# Shaping a minibinder for a fungal TAZ-type protein

The target is a TAZ-type domain-containing protein from Agaricomycetidae, or possibly one domain of it.

Target sequence: MCQQMAEGTRWTKCMHFQRHLVVAIVDCSLKTCSRSLQHPKGCRDPGCIQNFGEEIQKDVDSVDEYCFACRAAQDRARRNTSS

The site consists mostly of beta strands, with neighboring loops and part of a helix. A 70-residue minibinder meets it with a strand and two helices.

Starting binder: SRIYFLRYSREEVRALVFYFARRAGLSTEEAEEIFEKVLESLPDEDGLYSSKEVKEAIRLFVREIRRRRQ

All structures and outcomes here come from a computer model and, however plausible, have not been checked by experiment. Each candidate is made from, and compared with, the best design so far, called the template. Mutations are always in the binder.

## 1. Positions 4, 8 and 52

What comes of arginine in place of Tyr4, valine in place of Tyr8 and arginine in place of Lys52? Together they are expected to help, and this candidate becomes the template.

On the binder's strand, Arg4 keeps tyrosine's backbone hydrogen bond to target Ile25 and its packing against Ile25 and Leu37. It gives up a hydrogen bond to the target's Arg35 backbone but forms a salt bridge with Asp27, a plausible source of the gain. Val8 retains only target Leu21 among its partners, and position 52 has no lasting contact either way.

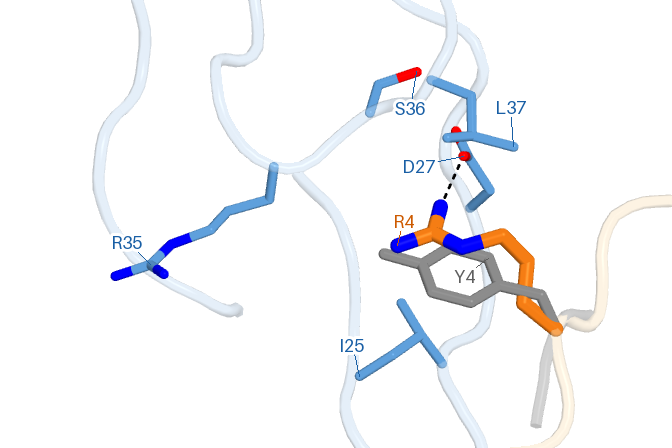
Arginine (orange) in place of Tyr4 (gray), with target Ile25, Asp27, Arg35 and Leu37 in blue. Each close-up shows one of several predicted models, with close polar atoms joined by dashes; the text goes by what most predictions agree on, which may be fewer bonds.

## 2. Positions 3, 4 and 23

How does the binder fare with valine in place of Ile3, asparagine in place of Arg4 and tyrosine in place of Arg23? The set is expected to hurt, so the template stays.

Asn4 keeps only the backbone bond, and Val3, like isoleucine, just grazes the target. In the first helix, Tyr23 gains target Trp11 but loses the salt bridge to Asp61. Removing both positive charges may be the cost.

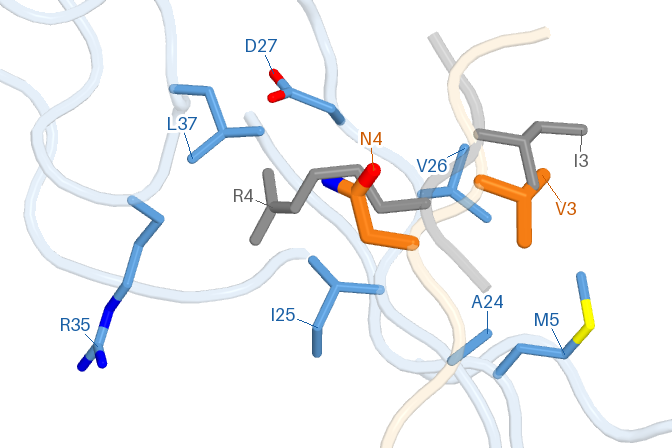
Asparagine in place of Arg4 and valine in place of Ile3, near target Ala24, Ile25, Val26 and Asp27.

## 3. Positions 6, 8, 23 and 51

What about histidine in place of Leu6, glutamate in place of both Val8 and Arg23, and threonine in place of Ser51? These are expected to hurt badly and are dropped.

The model cannot place this binder reliably. Leu6 had rested on target Val22 through Ile25, and Val8 on Leu21. Glutamate may suit neither that greasy surface nor Arg23's acidic partner, target Asp61.

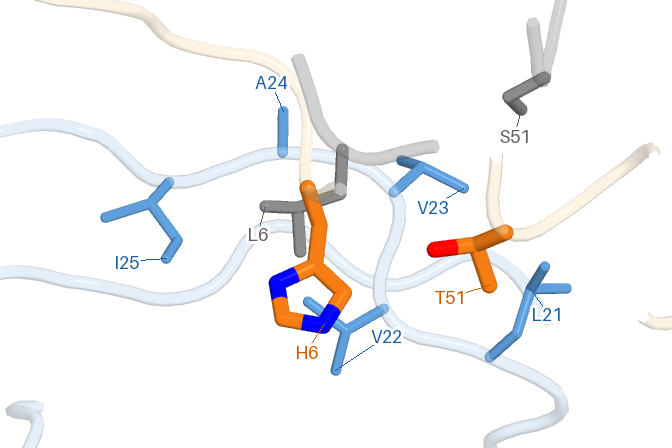
Histidine in place of Leu6 and threonine in place of Ser51, beside target Leu21 through Ile25.

## 4. Position 6

What does tyrosine in place of Leu6 do alone? It is expected to hurt, and leucine stays.

Tyrosine touches the same target residues and keeps the backbone bond to Val23, so the contacts offer no explanation. Perhaps the bulky ring fits less comfortably.

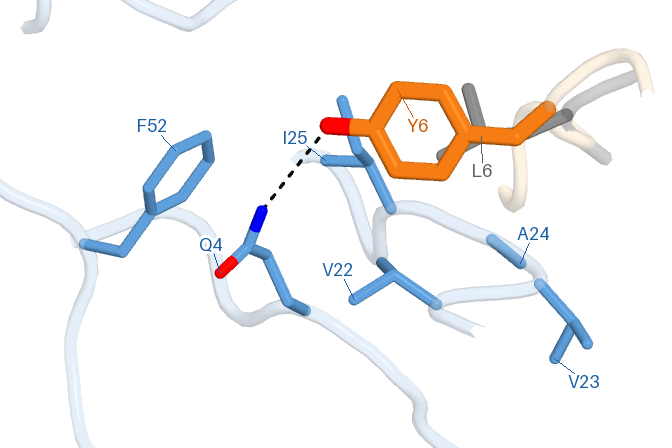
Tyrosine in place of Leu6, with target Val22 through Ile25, Gln4 and Phe52.

## 5. Position 3

And lysine in place of Ile3? It is expected to make little difference, and is not kept.

Isoleucine only brushed the target, while lysine lies against its Met5 and Ala24. Lysine's long carbon stem can probably stand in for a nonpolar side chain here.

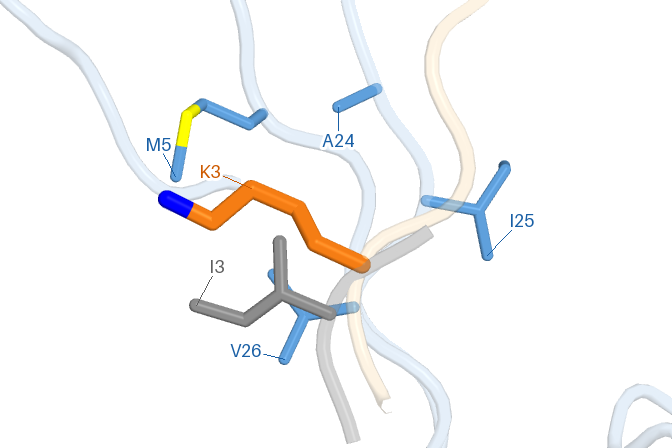
Lysine in place of Ile3, near target Met5, Ala24, Ile25 and Val26.

## 6. Positions 4, 12 and 16

What follows from tyrosine in place of Arg4, valine in place of Glu12 and phenylalanine in place of Leu16? The trio is expected to hurt severely, leaving the template unchanged.

No dependable arrangement emerges. Tyr4 was tolerated in the starting binder, so suspicion falls more on the first helix, where Glu12 had touched target Leu21 and Leu16 had touched His20.

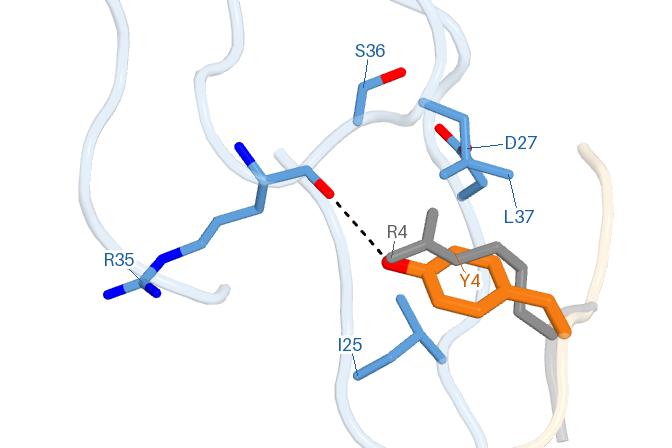
Tyrosine in place of Arg4, near target Ile25, Asp27, Arg35 and Leu37.

## 7. Positions 5, 16, 19 and 23

Suppose we put leucine in place of Phe5, glutamine in place of Tyr19, and tyrosine in place of both Leu16 and Arg23? This is expected to hurt a great deal, and is discarded.

The binder's position becomes uncertain. Phe5 had covered target Ala24, while the helix residues had engaged Thr9, His20, Asp61 and Val63. Reworking so much of one helical face may unseat it.

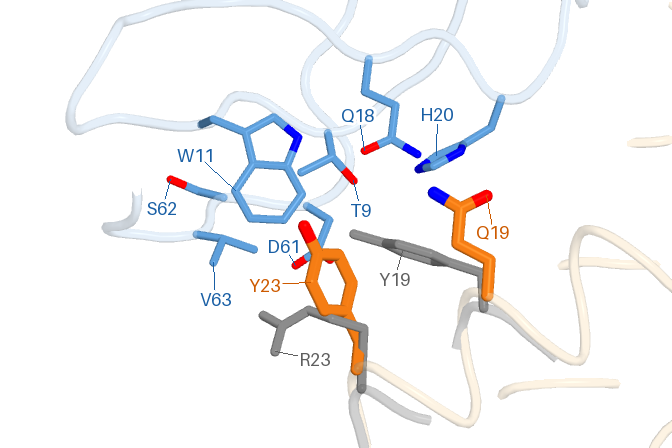
Glutamine in place of Tyr19 and tyrosine in place of Arg23, overlaid on the template's pose near target Thr9, His20 and Asp61.

## 8. Positions 3, 5, 12 and 20

Where do asparagine in place of Ile3, methionine in place of Phe5, aspartate in place of Glu12 and valine in place of Phe20 lead? They are expected to hurt heavily, and none is retained.

Again the model settles on no clear complex. Phe5, Glu12 and Phe20 had touched target Ala24, Leu21 and Asp61, respectively. Aspartate and valine are also poorer helix formers, which might matter.

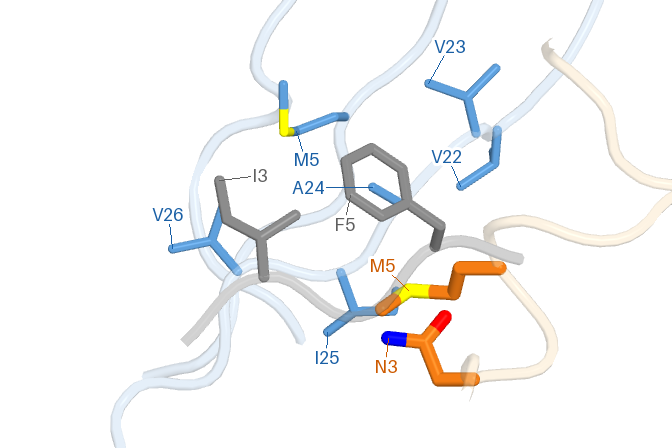
Methionine in place of Phe5 and asparagine in place of Ile3, overlaid on the template's pose near target Met5 and Val22 through Val26.

## 9. Positions 2, 4 and 51

What is the effect of histidine in place of Arg2, lysine in place of Arg4 and valine in place of Ser51? The result is expected to be neutral, so the template stands.

His2 preserves a backbone bond to target Asp27. Lys4 loses arginine's salt bridge and packing, while Val51, in the third helix, settles against target Leu21 and Val23. Gains and losses may cancel, and the bridge appears dispensable in this combination.

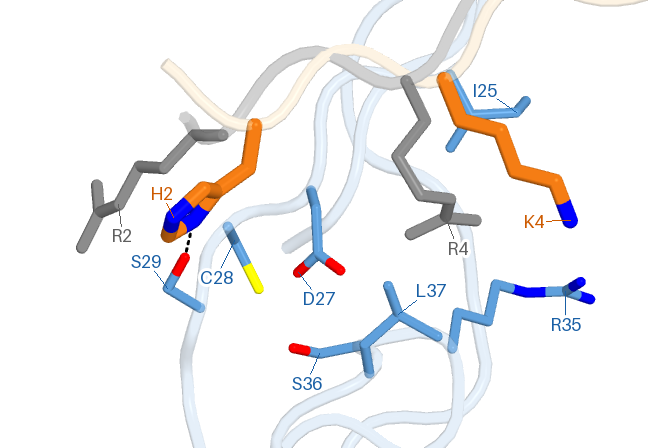
Lysine in place of Arg4 and histidine in place of Arg2, near target Ile25, Asp27 and Leu37.

## 10. Positions 4, 6, 12 and 19

How about lysine in place of Arg4, asparagine in place of Leu6, glutamine in place of Glu12 and serine in place of Tyr19? Expected to hurt greatly, this candidate is set aside.

Its placement is unreliable. Lys4 was just tolerated, so likelier causes are the small polar residues at 6 and 19, where the template covers the target's Val22 through Ile25 and His20.

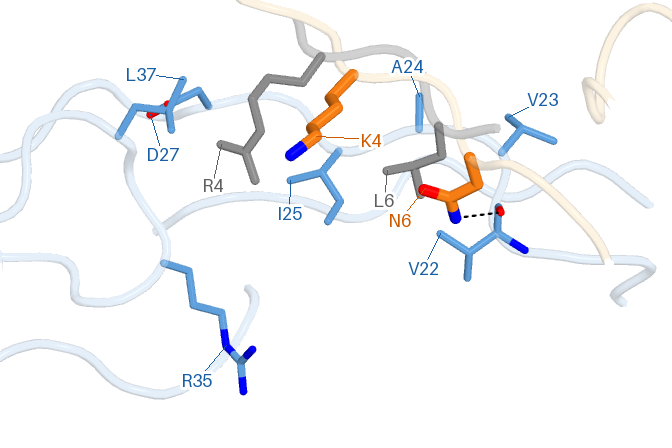
Lysine in place of Arg4 and asparagine in place of Leu6, beside target Val22 through Ile25 and Asp27.

## 11. Position 6

What happens with glutamine in place of Leu6? It is expected neither to help nor to hurt, and leucine remains.

Glutamine keeps leucine's target partners and backbone bond. Set beside the tyrosine result, this suggests that size and shape matter more here than a strictly nonpolar side chain.

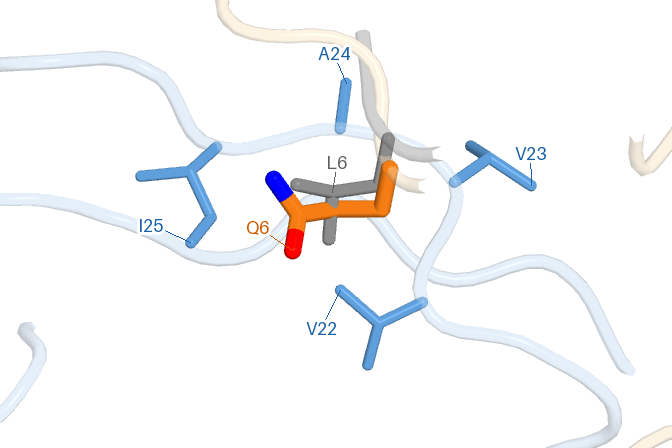
Glutamine in place of Leu6, against target Val22 through Ile25.

## 12. Positions 2 and 19

What do histidine in place of Arg2 and leucine in place of Tyr19 bring? The pair is expected to help, giving a new template.

His2 keeps the same backbone bond. Leu19 gives up tyrosine's hydrogen bonds to target Thr9 and Asp61 and rests on Gln18 and His20. Binder Arg22 and Arg23 now reach target Phe68, and Arg23 bonds to Thr9. The smaller residue may let the helix settle better, though neither mutation is tested alone.

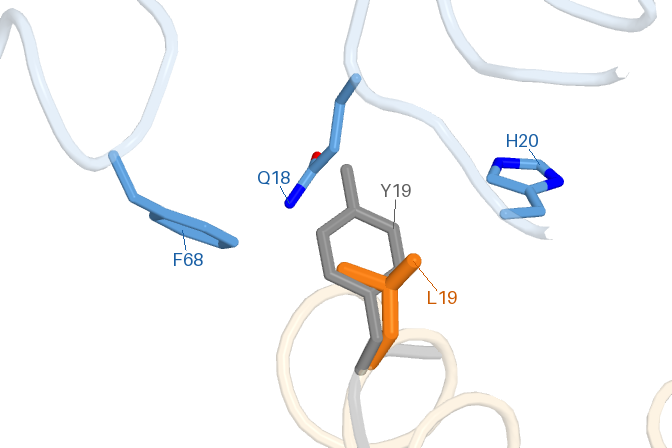
Leucine in place of Tyr19, with the old binder overlaid on the new pose, near target Gln18, His20 and Phe68.

## 13. Positions 2, 4 and 6

What results from glutamine in place of His2, glutamate in place of Arg4 and tyrosine in place of Leu6? The combination is expected to hurt sharply and goes no further.

The model finds no convincing placement. Glu4 would bring negative charge toward target Asp27, Arg4's former partner, and Tyr6 was already unfavorable alone.

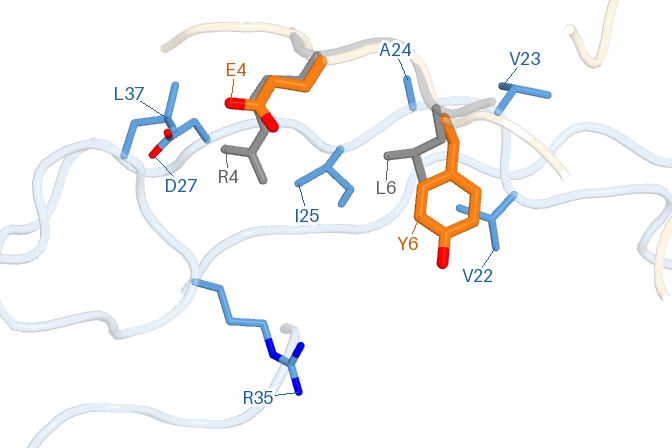
Tyrosine in place of Leu6 and glutamate in place of Arg4, near target Val23, Ile25 and Asp27.

## 14. Position 20

How does methionine in place of Phe20 turn out? It is expected to help, and joins the template.

Phenylalanine lay against target His20, which methionine only skims, and binder Lys55 loses its hold on that histidine too. The contacts do not account for the gain; a flexible side chain may simply fit more easily.

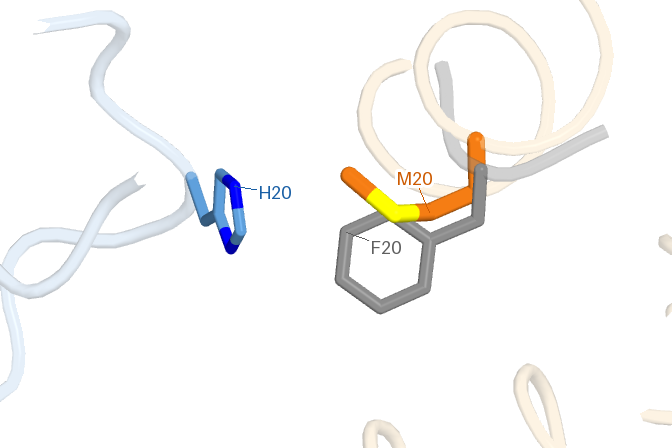
Methionine in place of Phe20, beside target His20.

## 15. Positions 5, 23, 51 and 55

What changes with proline in place of Phe5, isoleucine in place of Arg23, alanine in place of Ser51 and serine in place of Lys55? Together these are expected to help, and all enter the template.

Pro5 makes only glancing contact. Ile23 loses the salt bridge to target Asp61 but packs against Thr9 and Trp11, and Ala51 rests on target Val23. Ser55 hydrogen bonds to target Glu7, where lysine had made a salt bridge. Binder Arg52 now pairs with Glu7, despite nearing the target's positive Lys58, and Arg59 reaches Val60. The benefit may come from any of these.

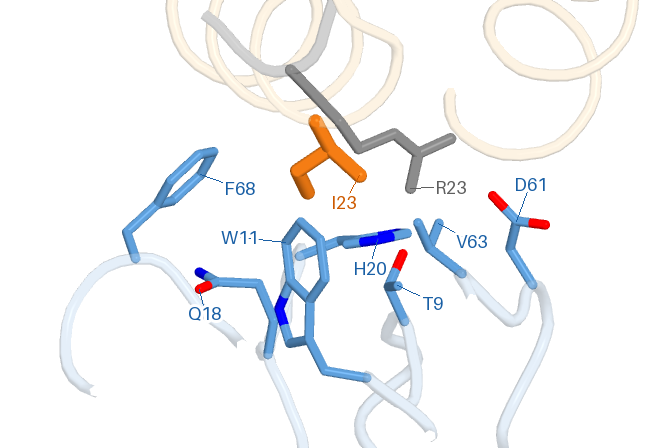
Isoleucine in place of Arg23, near target Thr9, Trp11, Asp61 and Phe68.

## 16. Positions 23 and 59

What of leucine in place of Ile23 and lysine in place of Arg59? They are expected to hurt substantially, so the template holds.

Leu23 keeps target Trp11 but trades Thr9 for Phe68. Lys59 loses arginine's salt bridge to target Glu7 and its packing on Val60. That loss is a plausible cause, although the effects cannot be separated.

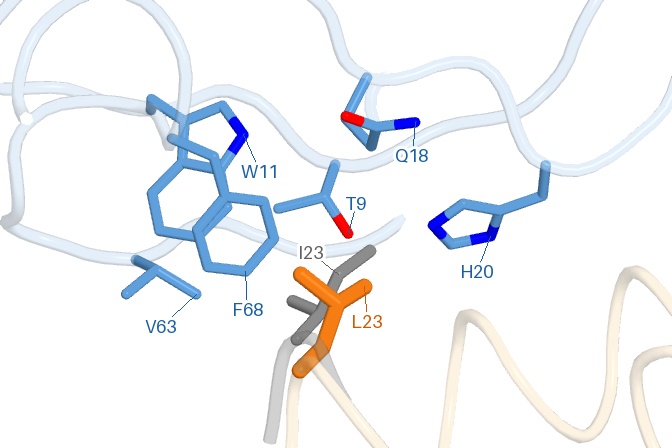
Leucine in place of Ile23, near target Thr9, Trp11 and Phe68.

## What the target wants

The best design is candidate 15, which also inherits mutations from candidates 1, 12 and 14. Its interface is modelled with confidence, and it is predicted to be far better than the start.

Final binder: SHIRPLRVSREEVRALVFLMARIAGLSTEEAEEIFEKVLESLPDEDGLYSAREVSEAIRLFVREIRRRRQ

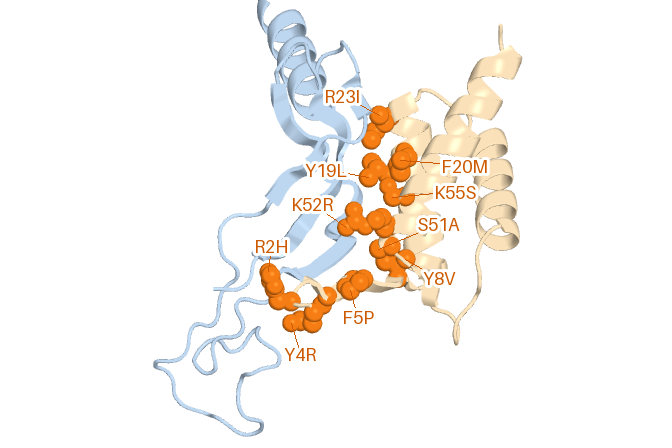
The final complex, with the target pale blue, the binder pale orange and side chains changed from the start as orange spheres.

The predictions favor a binder strand whose backbone at positions 2, 4 and 6 pairs with target Asp27, Ile25 and Val23. Arginine suits position 4, combining packing with a charge opposite to Asp27. Position 6 takes a medium side chain, leucine or glutamine.

In the first helix, they favor nonpolar, nonaromatic residues: Leu16 and Met20 against target His20, leucine at 19, and Ile23 against Thr9 and Trp11, with Arg22 reaching Phe68. In the third, Ala51 sits on target Val23, while Arg52, Ser55 and Arg59 surround Glu7.

The predictions argue against tyrosine at 6 and, less certainly because those mutations came in groups, against acidic residues facing target Asp27 or Asp61, small polar residues at 6 or 19, and changing Ile23 and Arg59 together.